Engineer: The target is methionyl-tRNA formyltransferase from Actinomycetota, possibly just one domain of it.

Target sequence: MGPFVYLGTPEEAVPPLQALHAAGHEIVLVVTRADARRRRHRPPEPSPVKVAAQELGLPVSHSLDDVLTCGARRGIVVAFGLIVPSHMLEAVPMVNLHFSRLPRWRGAAPVERAILAGDTETAVAVMEMEAGLDTGPIHAERPVTIDPRDTAESLRERLVAVGTELLIETIEGEMRTEPIRQEGEVIYAQKITADDRRIDWSATARAIDAQVRIGRAHTTFRGDRFLIWASEVLPIEVGEPGLLVKRDSKLLVGAGSGALELVEVQPASRPRMSAQAWWNGAQPEGSRLGS

Starting minibinder, 91 residues: MEELLRLAAELFNLVGFWRDPEGDWVAEVWFEAKGDDYEIKVELYEDDDGRPEVFVRVLDNGELDAVFDSDNEDPLDVLRQVKAYVERLKQ

What is the site like?

Analyst: It is rich in arginine. It takes in the target's A36–H41 loop, the K191–R198 stretch, R216, strand residues H218, D224, R225, L227 and Q266, and the A268–P271 loop. All structures and outcomes here are computed, not measured.

Engineer: On binder strand 2, W30 lies against target R216, R225 and L227, while E32 touches A194 and salt-bridges R198. After W30F/E32D, does binding go down?

Analyst: No, it is predicted to go up, making this the best design so far. F30 trades target R216 for Q266, and D32 adds a salt bridge to R225. The shorter acid may sit better between the arginines, though either swap could be responsible.

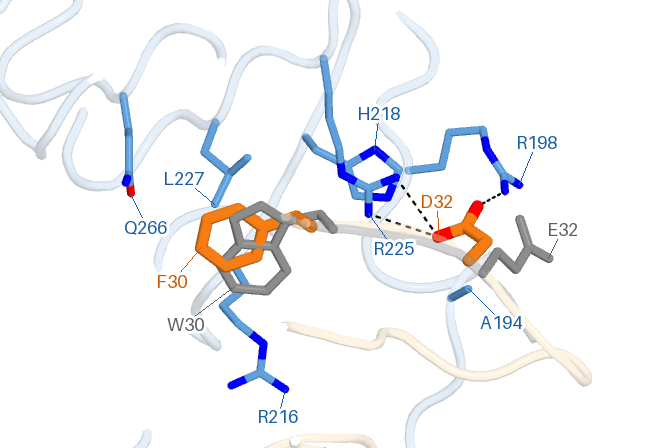
W30F/E32D near target R198, R225 and L227, with old side chains gray, new ones orange and target residues blue. Each close-up shows one of several predicted models, with close polar atoms joined by dashes; some don't hold up in repeat predictions, and the text doesn't count them.

Engineer: Binder F31 grazes target R225, D32 bridges R198 and R225, Y45 hydrogen-bonds to H41, and F55 rests against R37, R39 and R40. Does F31L/D32N/Y45F/F55Y make a better or worse binder?

Analyst: A far worse one in the prediction, so it is dropped. No reliable placement emerges. Losing D32's charge or Y45's hydroxyl might explain that.

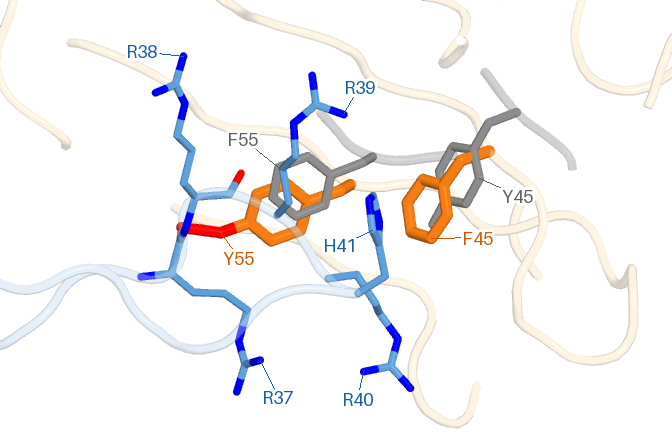
F55Y and Y45F beside target R37–H41.

Engineer: In the binder's loops, V15 makes a backbone hydrogen bond to target S269, and E22 pairs with R40. Does binding get worse or better with V15K/E22D?

Analyst: Neither, by the prediction, and the variant is not kept. K15 gains a salt bridge to target D224, but D22 lets go of R40 and binder N61 loses its hydrogen bonds. Gains and losses may cancel.

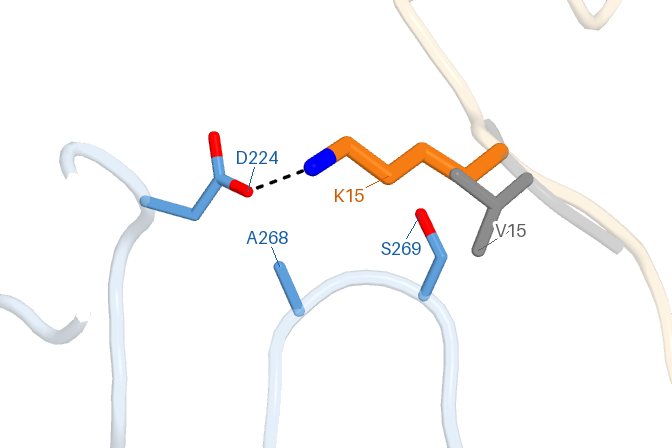
V15K with target D224, A268 and S269.

Engineer: Binder W18, on strand 1, leans on target R270 and P271, and loop residue D71 pairs with R37. Tighter or looser after W18F/D71E?

Analyst: Looser, as modelled, so neither swap stays. Both new residues keep the same partners, so the contacts don't explain it.

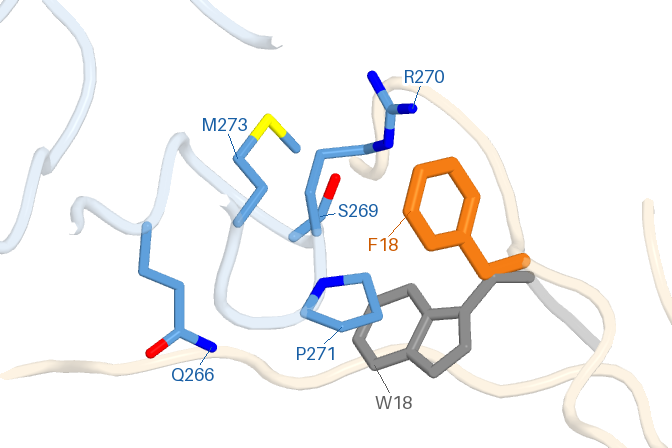
W18F by target S269, R270 and P271.

Engineer: Binder V15 touches target S269, E28 hydrogen-bonds to Q266, strand 3's D37 bridges R216 and R225, and loop residue N61 hydrogen-bonds to I192, R197 and R216. How would binding shift with V15K/E28I/D37L/N61E?

Analyst: It is expected to strengthen, and all four carry forward. K15 pairs with target D224, I28 makes a backbone-to-backbone bond with S269, L37 nestles against A194, R216 and H218, and E61 salt-bridges R197. Plausibly, this patch suits a nonpolar side chain with an acid nearby.

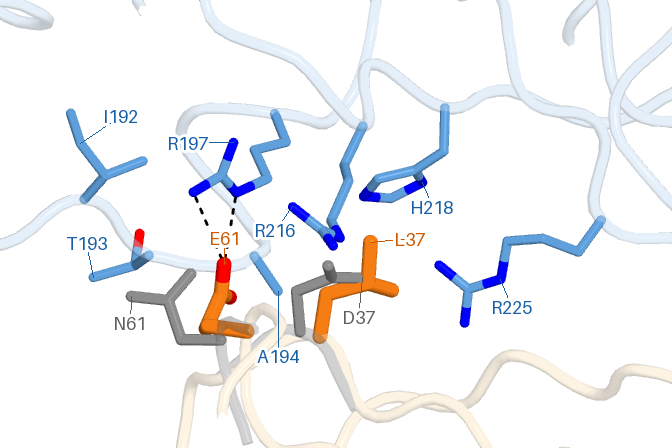
D37L and N61E among target A194, R197, R216 and H218.

Engineer: Binder W18 still meets target R270 and P271, loop residue G35 bonds backbone-to-backbone with A194, and R57 brushes R38. How would affinity compare with W18F/G35D/R57V?

Analyst: Predicted affinity is higher, giving a new best design so far. D35 keeps the backbone bond and adds target T193, while binder E61 also bridges R216. V57 removes a positive charge near target R38, which may help. F18 keeps the same partners and has now appeared in both a loss and a gain, so its own effect is unclear.

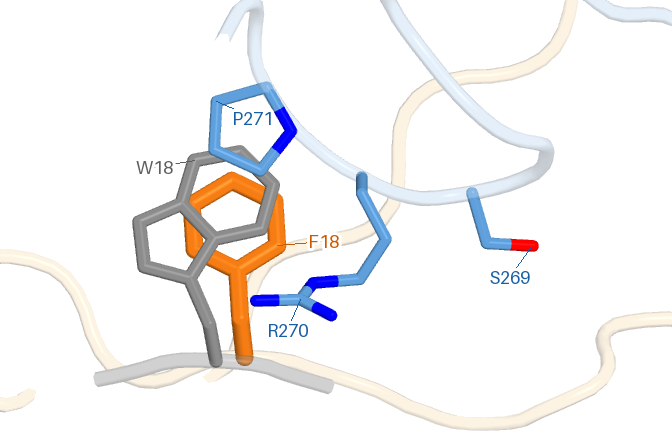
W18F alongside target S269, R270 and P271.

Engineer: Binder E22 pairs with target R40, V57 skims R38, and on strand 5, L64 covers A36 and R38 while V67 grazes R37. Does E22D/V57K/L64K/V67A lower binding?

Analyst: Yes, sharply in the prediction, so it is discarded. D22 and A67 hold no lasting contact, K64 loses target R38, and K57 puts a like charge beside it. The arginine-rich loop probably repels added lysines.

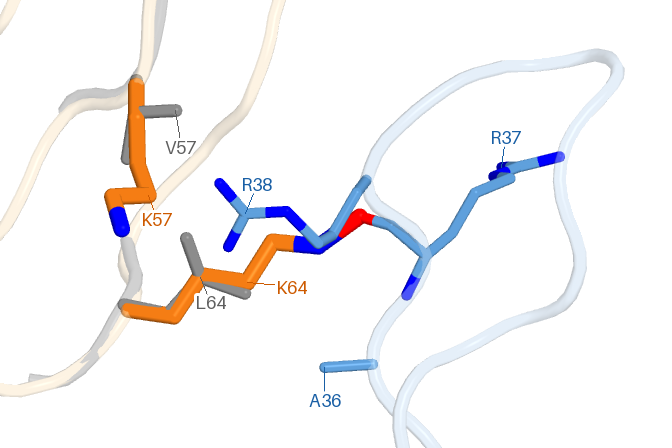
L64K and V57K facing target A36, R37 and R38.

Engineer: In the binder's loops, L14 only brushes target S269, and G62 skims R38 and R216. Better or worse binder with L14I/G62A?

Analyst: A better one, as computed, and both swaps stay. Their contacts remain marginal, while binder K15 regains a backbone bond to target S269 and E61 loses one to R216. That offers no clear explanation.

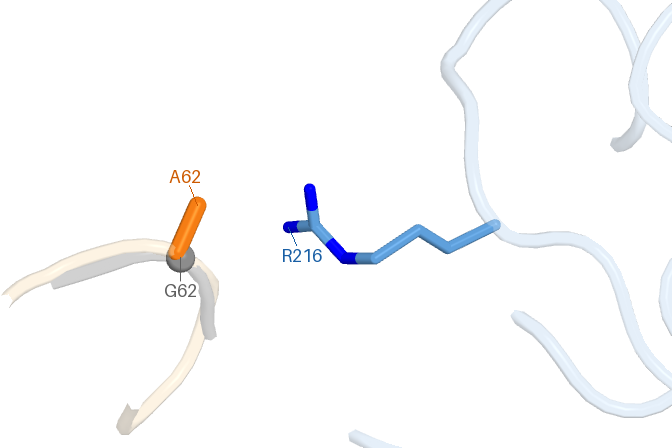
G62A near target R216.

Engineer: Binder A27, on strand 2, grazes target S269, and D35 touches T193 and bonds to A194's backbone. Does binding improve or worsen with A27E/D35A?

Analyst: It is predicted to worsen greatly, with no dependable docked arrangement, so both are dropped. Glutamate may crowd position 27, or alanine may suit the loop at 35 poorly.

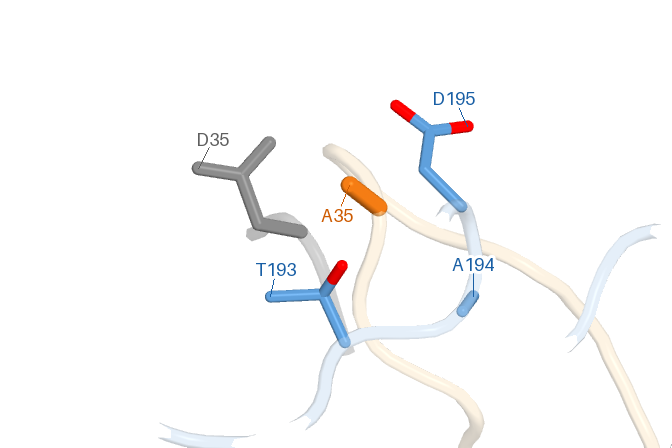
D35A with target T193, A194 and D195.

Engineer: Binder L5 and R6, on helix 1, sit clear of the target. D24, on strand 2, salt-bridges target R40, and D71 lightly touches R37 and H41. Tighter or looser after L5K/R6K/D24W/D71E?

Analyst: Tighter in the model, and this becomes the best design so far. W24 lies against target R40, binder D20 picks up a salt bridge to it, and binder E53 hydrogen-bonds to H41. An aromatic face with surrounding acids may suit that arginine. The lysines stay off the interface, and E71 remains peripheral.

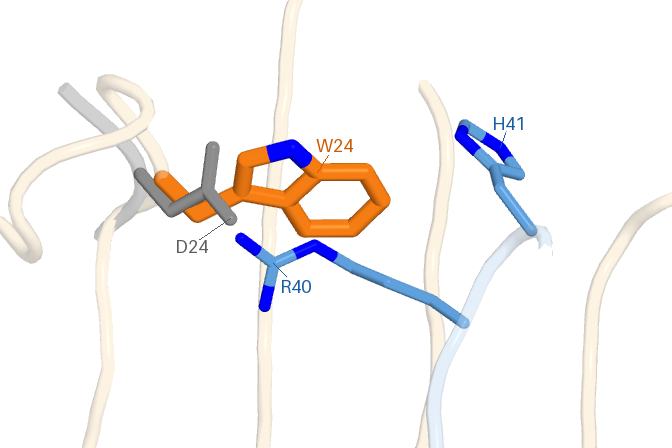
D24W beside target R40 and H41.

Engineer: Binder F30 covers target R225, L227 and Q266, D32 bridges R198 and R225, L37 meets A194, R216 and H218, and E61 bridges R197 and R216. What would F30W/D32E/L37D/E61N do to binding?

Analyst: It would likely weaken a great deal, so these reversions are not kept. E32 loses target R225, N61 has only hydrogen bonds, and binder K15 parts from D224. D37 forms salt bridges to R197 and R225, yet these apparently cannot make up for the losses.

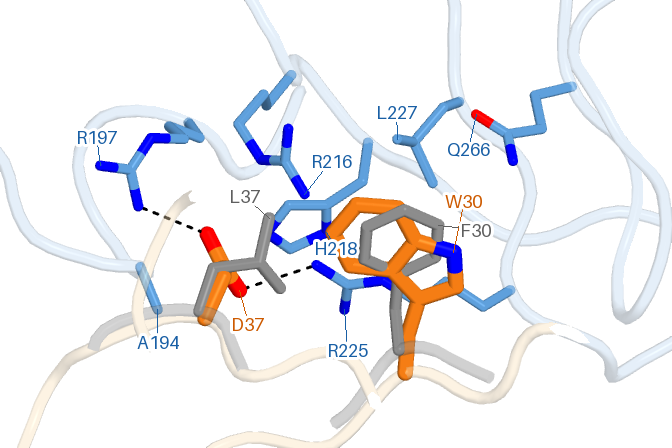
L37D and F30W amid target R197, R216, H218, R225 and L227.

Engineer: Binder K15 salt-bridges target D224, and D35 touches T193 and A194. How would a K15H/G-for-D version, K15H/D35G, compare in affinity?

Analyst: Its predicted affinity is lower, and it is set aside. H15 offers target D224 only a hydrogen bond, G35 loses T193, and binder D20 and E22 release R40. Weaker charge pairing is a plausible cause.

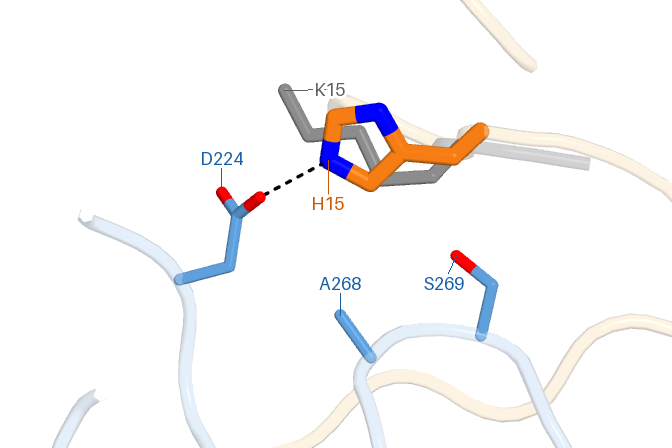
K15H near target D224, A268 and S269.

Engineer: Binder F18 rests against target R270 and P271, D35 against T193, and L37 against A194, R216 and H218, while strand 3's E43 pairs with R40. Does binding fall with F18M/D35S/L37F/E43L?

Analyst: Yes, the prediction falls steeply, so none is adopted. M18 loses target R270, S35 keeps its contacts, and F37 leaves A194 for R197 and L227. L43 disengages, and R40 also loses binder D20 and E22. Stripping that arginine of its acids is probably costly.

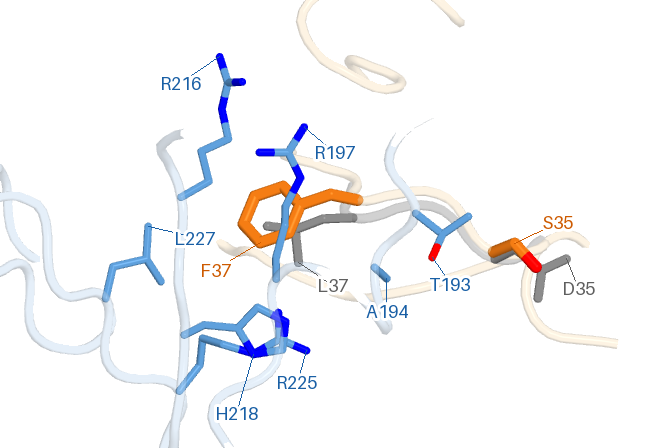
L37F and D35S around target T193, A194, R197, R216, H218 and L227.

Engineer: Binder F18 touches target R270 and P271, W24 touches R40, L64 covers A36 and R38, and strand 5's D69 pairs with R37. Is F18W/W24D/L64Y/D69S a better or worse binder?

Analyst: A much worse one, as modelled, so it is dropped. W18 loses target R270, Y64 loses steady hold, and S69 gives up the salt bridge. D24 pairs with R40, but binder D20 and E22 no longer do. The grip on the arginine loop seems to loosen at several points.

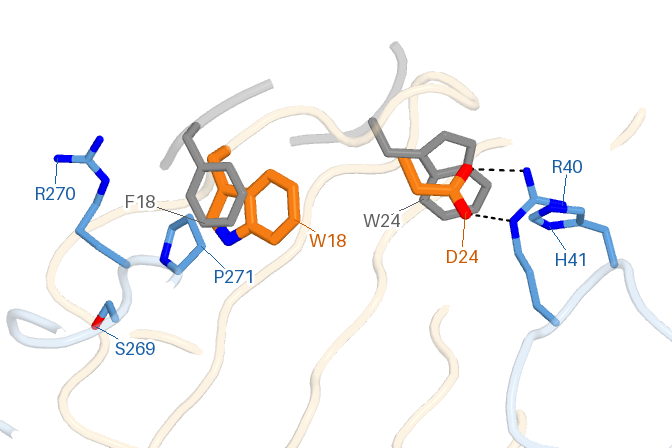
F18W and W24D with target R40, H41, R270 and P271.

Engineer: Binder loop residue G16 skims target S269, and D32 touches A194 and bridges R198 and R225. Does binding get worse or better with G16S/D32W?

Analyst: Far worse, by the prediction, with no trustworthy pose, and it is discarded. A bulky, neutral tryptophan cannot replace those salt bridges, though the loop may also need its glycine.

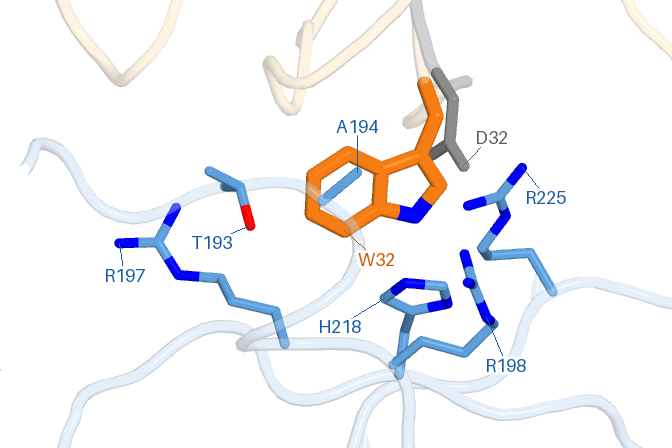
D32W among target A194, R198 and R225.

Engineer: Which design is best overall?

Analyst: The one reached with L5K/R6K/D24W/D71E. It is predicted to bind far better than the start, with a confidently modelled interface.

Final sequence: MEELKKLAAELFNIKGFFRDPEGWWVAIVFFDAKDDLYEIKVELYEDDDGRPEVFVVVLDEAELDAVFDSENEDPLDVLRQVKAYVERLKQ

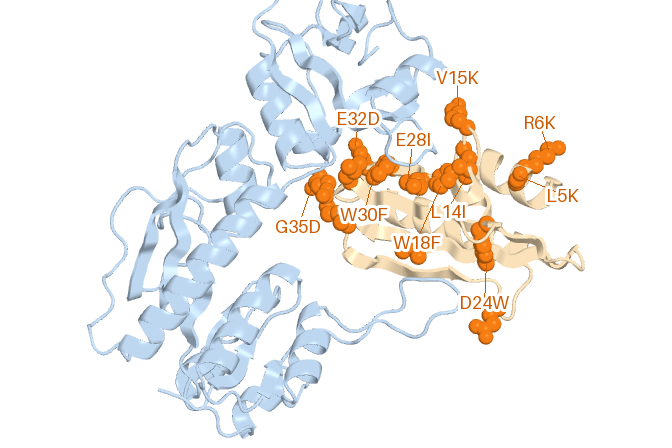
The final complex, with the target pale blue, the binder pale orange and side chains that differ from the start as orange spheres.

Engineer: What does this target want from a binder?

Analyst: The predictions favor acids facing its basic residues: binder D32 for target R198 and R225, E61 for R197 and R216, D36 for K191, D69 for R37, and D20, E22 and E43 for R40. Binder K15 supplies the opposite charge for target D224.

They also favor nonpolar side chains between these pairs: binder F30 over target R225 and L227, L37 by A194 and H218, F18 on R270 and P271, and W24, F55 and L64 along the arginine loop. Binder I28 and D35 add backbone bonds to target S269 and A194.

Swaps always came in groups, so individual credit is uncertain. Still, the predictions argue against neutral residues at binder 32, 43 or 69, lysines facing target R38, shortening binder E22, and exchanging L37 or L64 for charged or bulkier residues.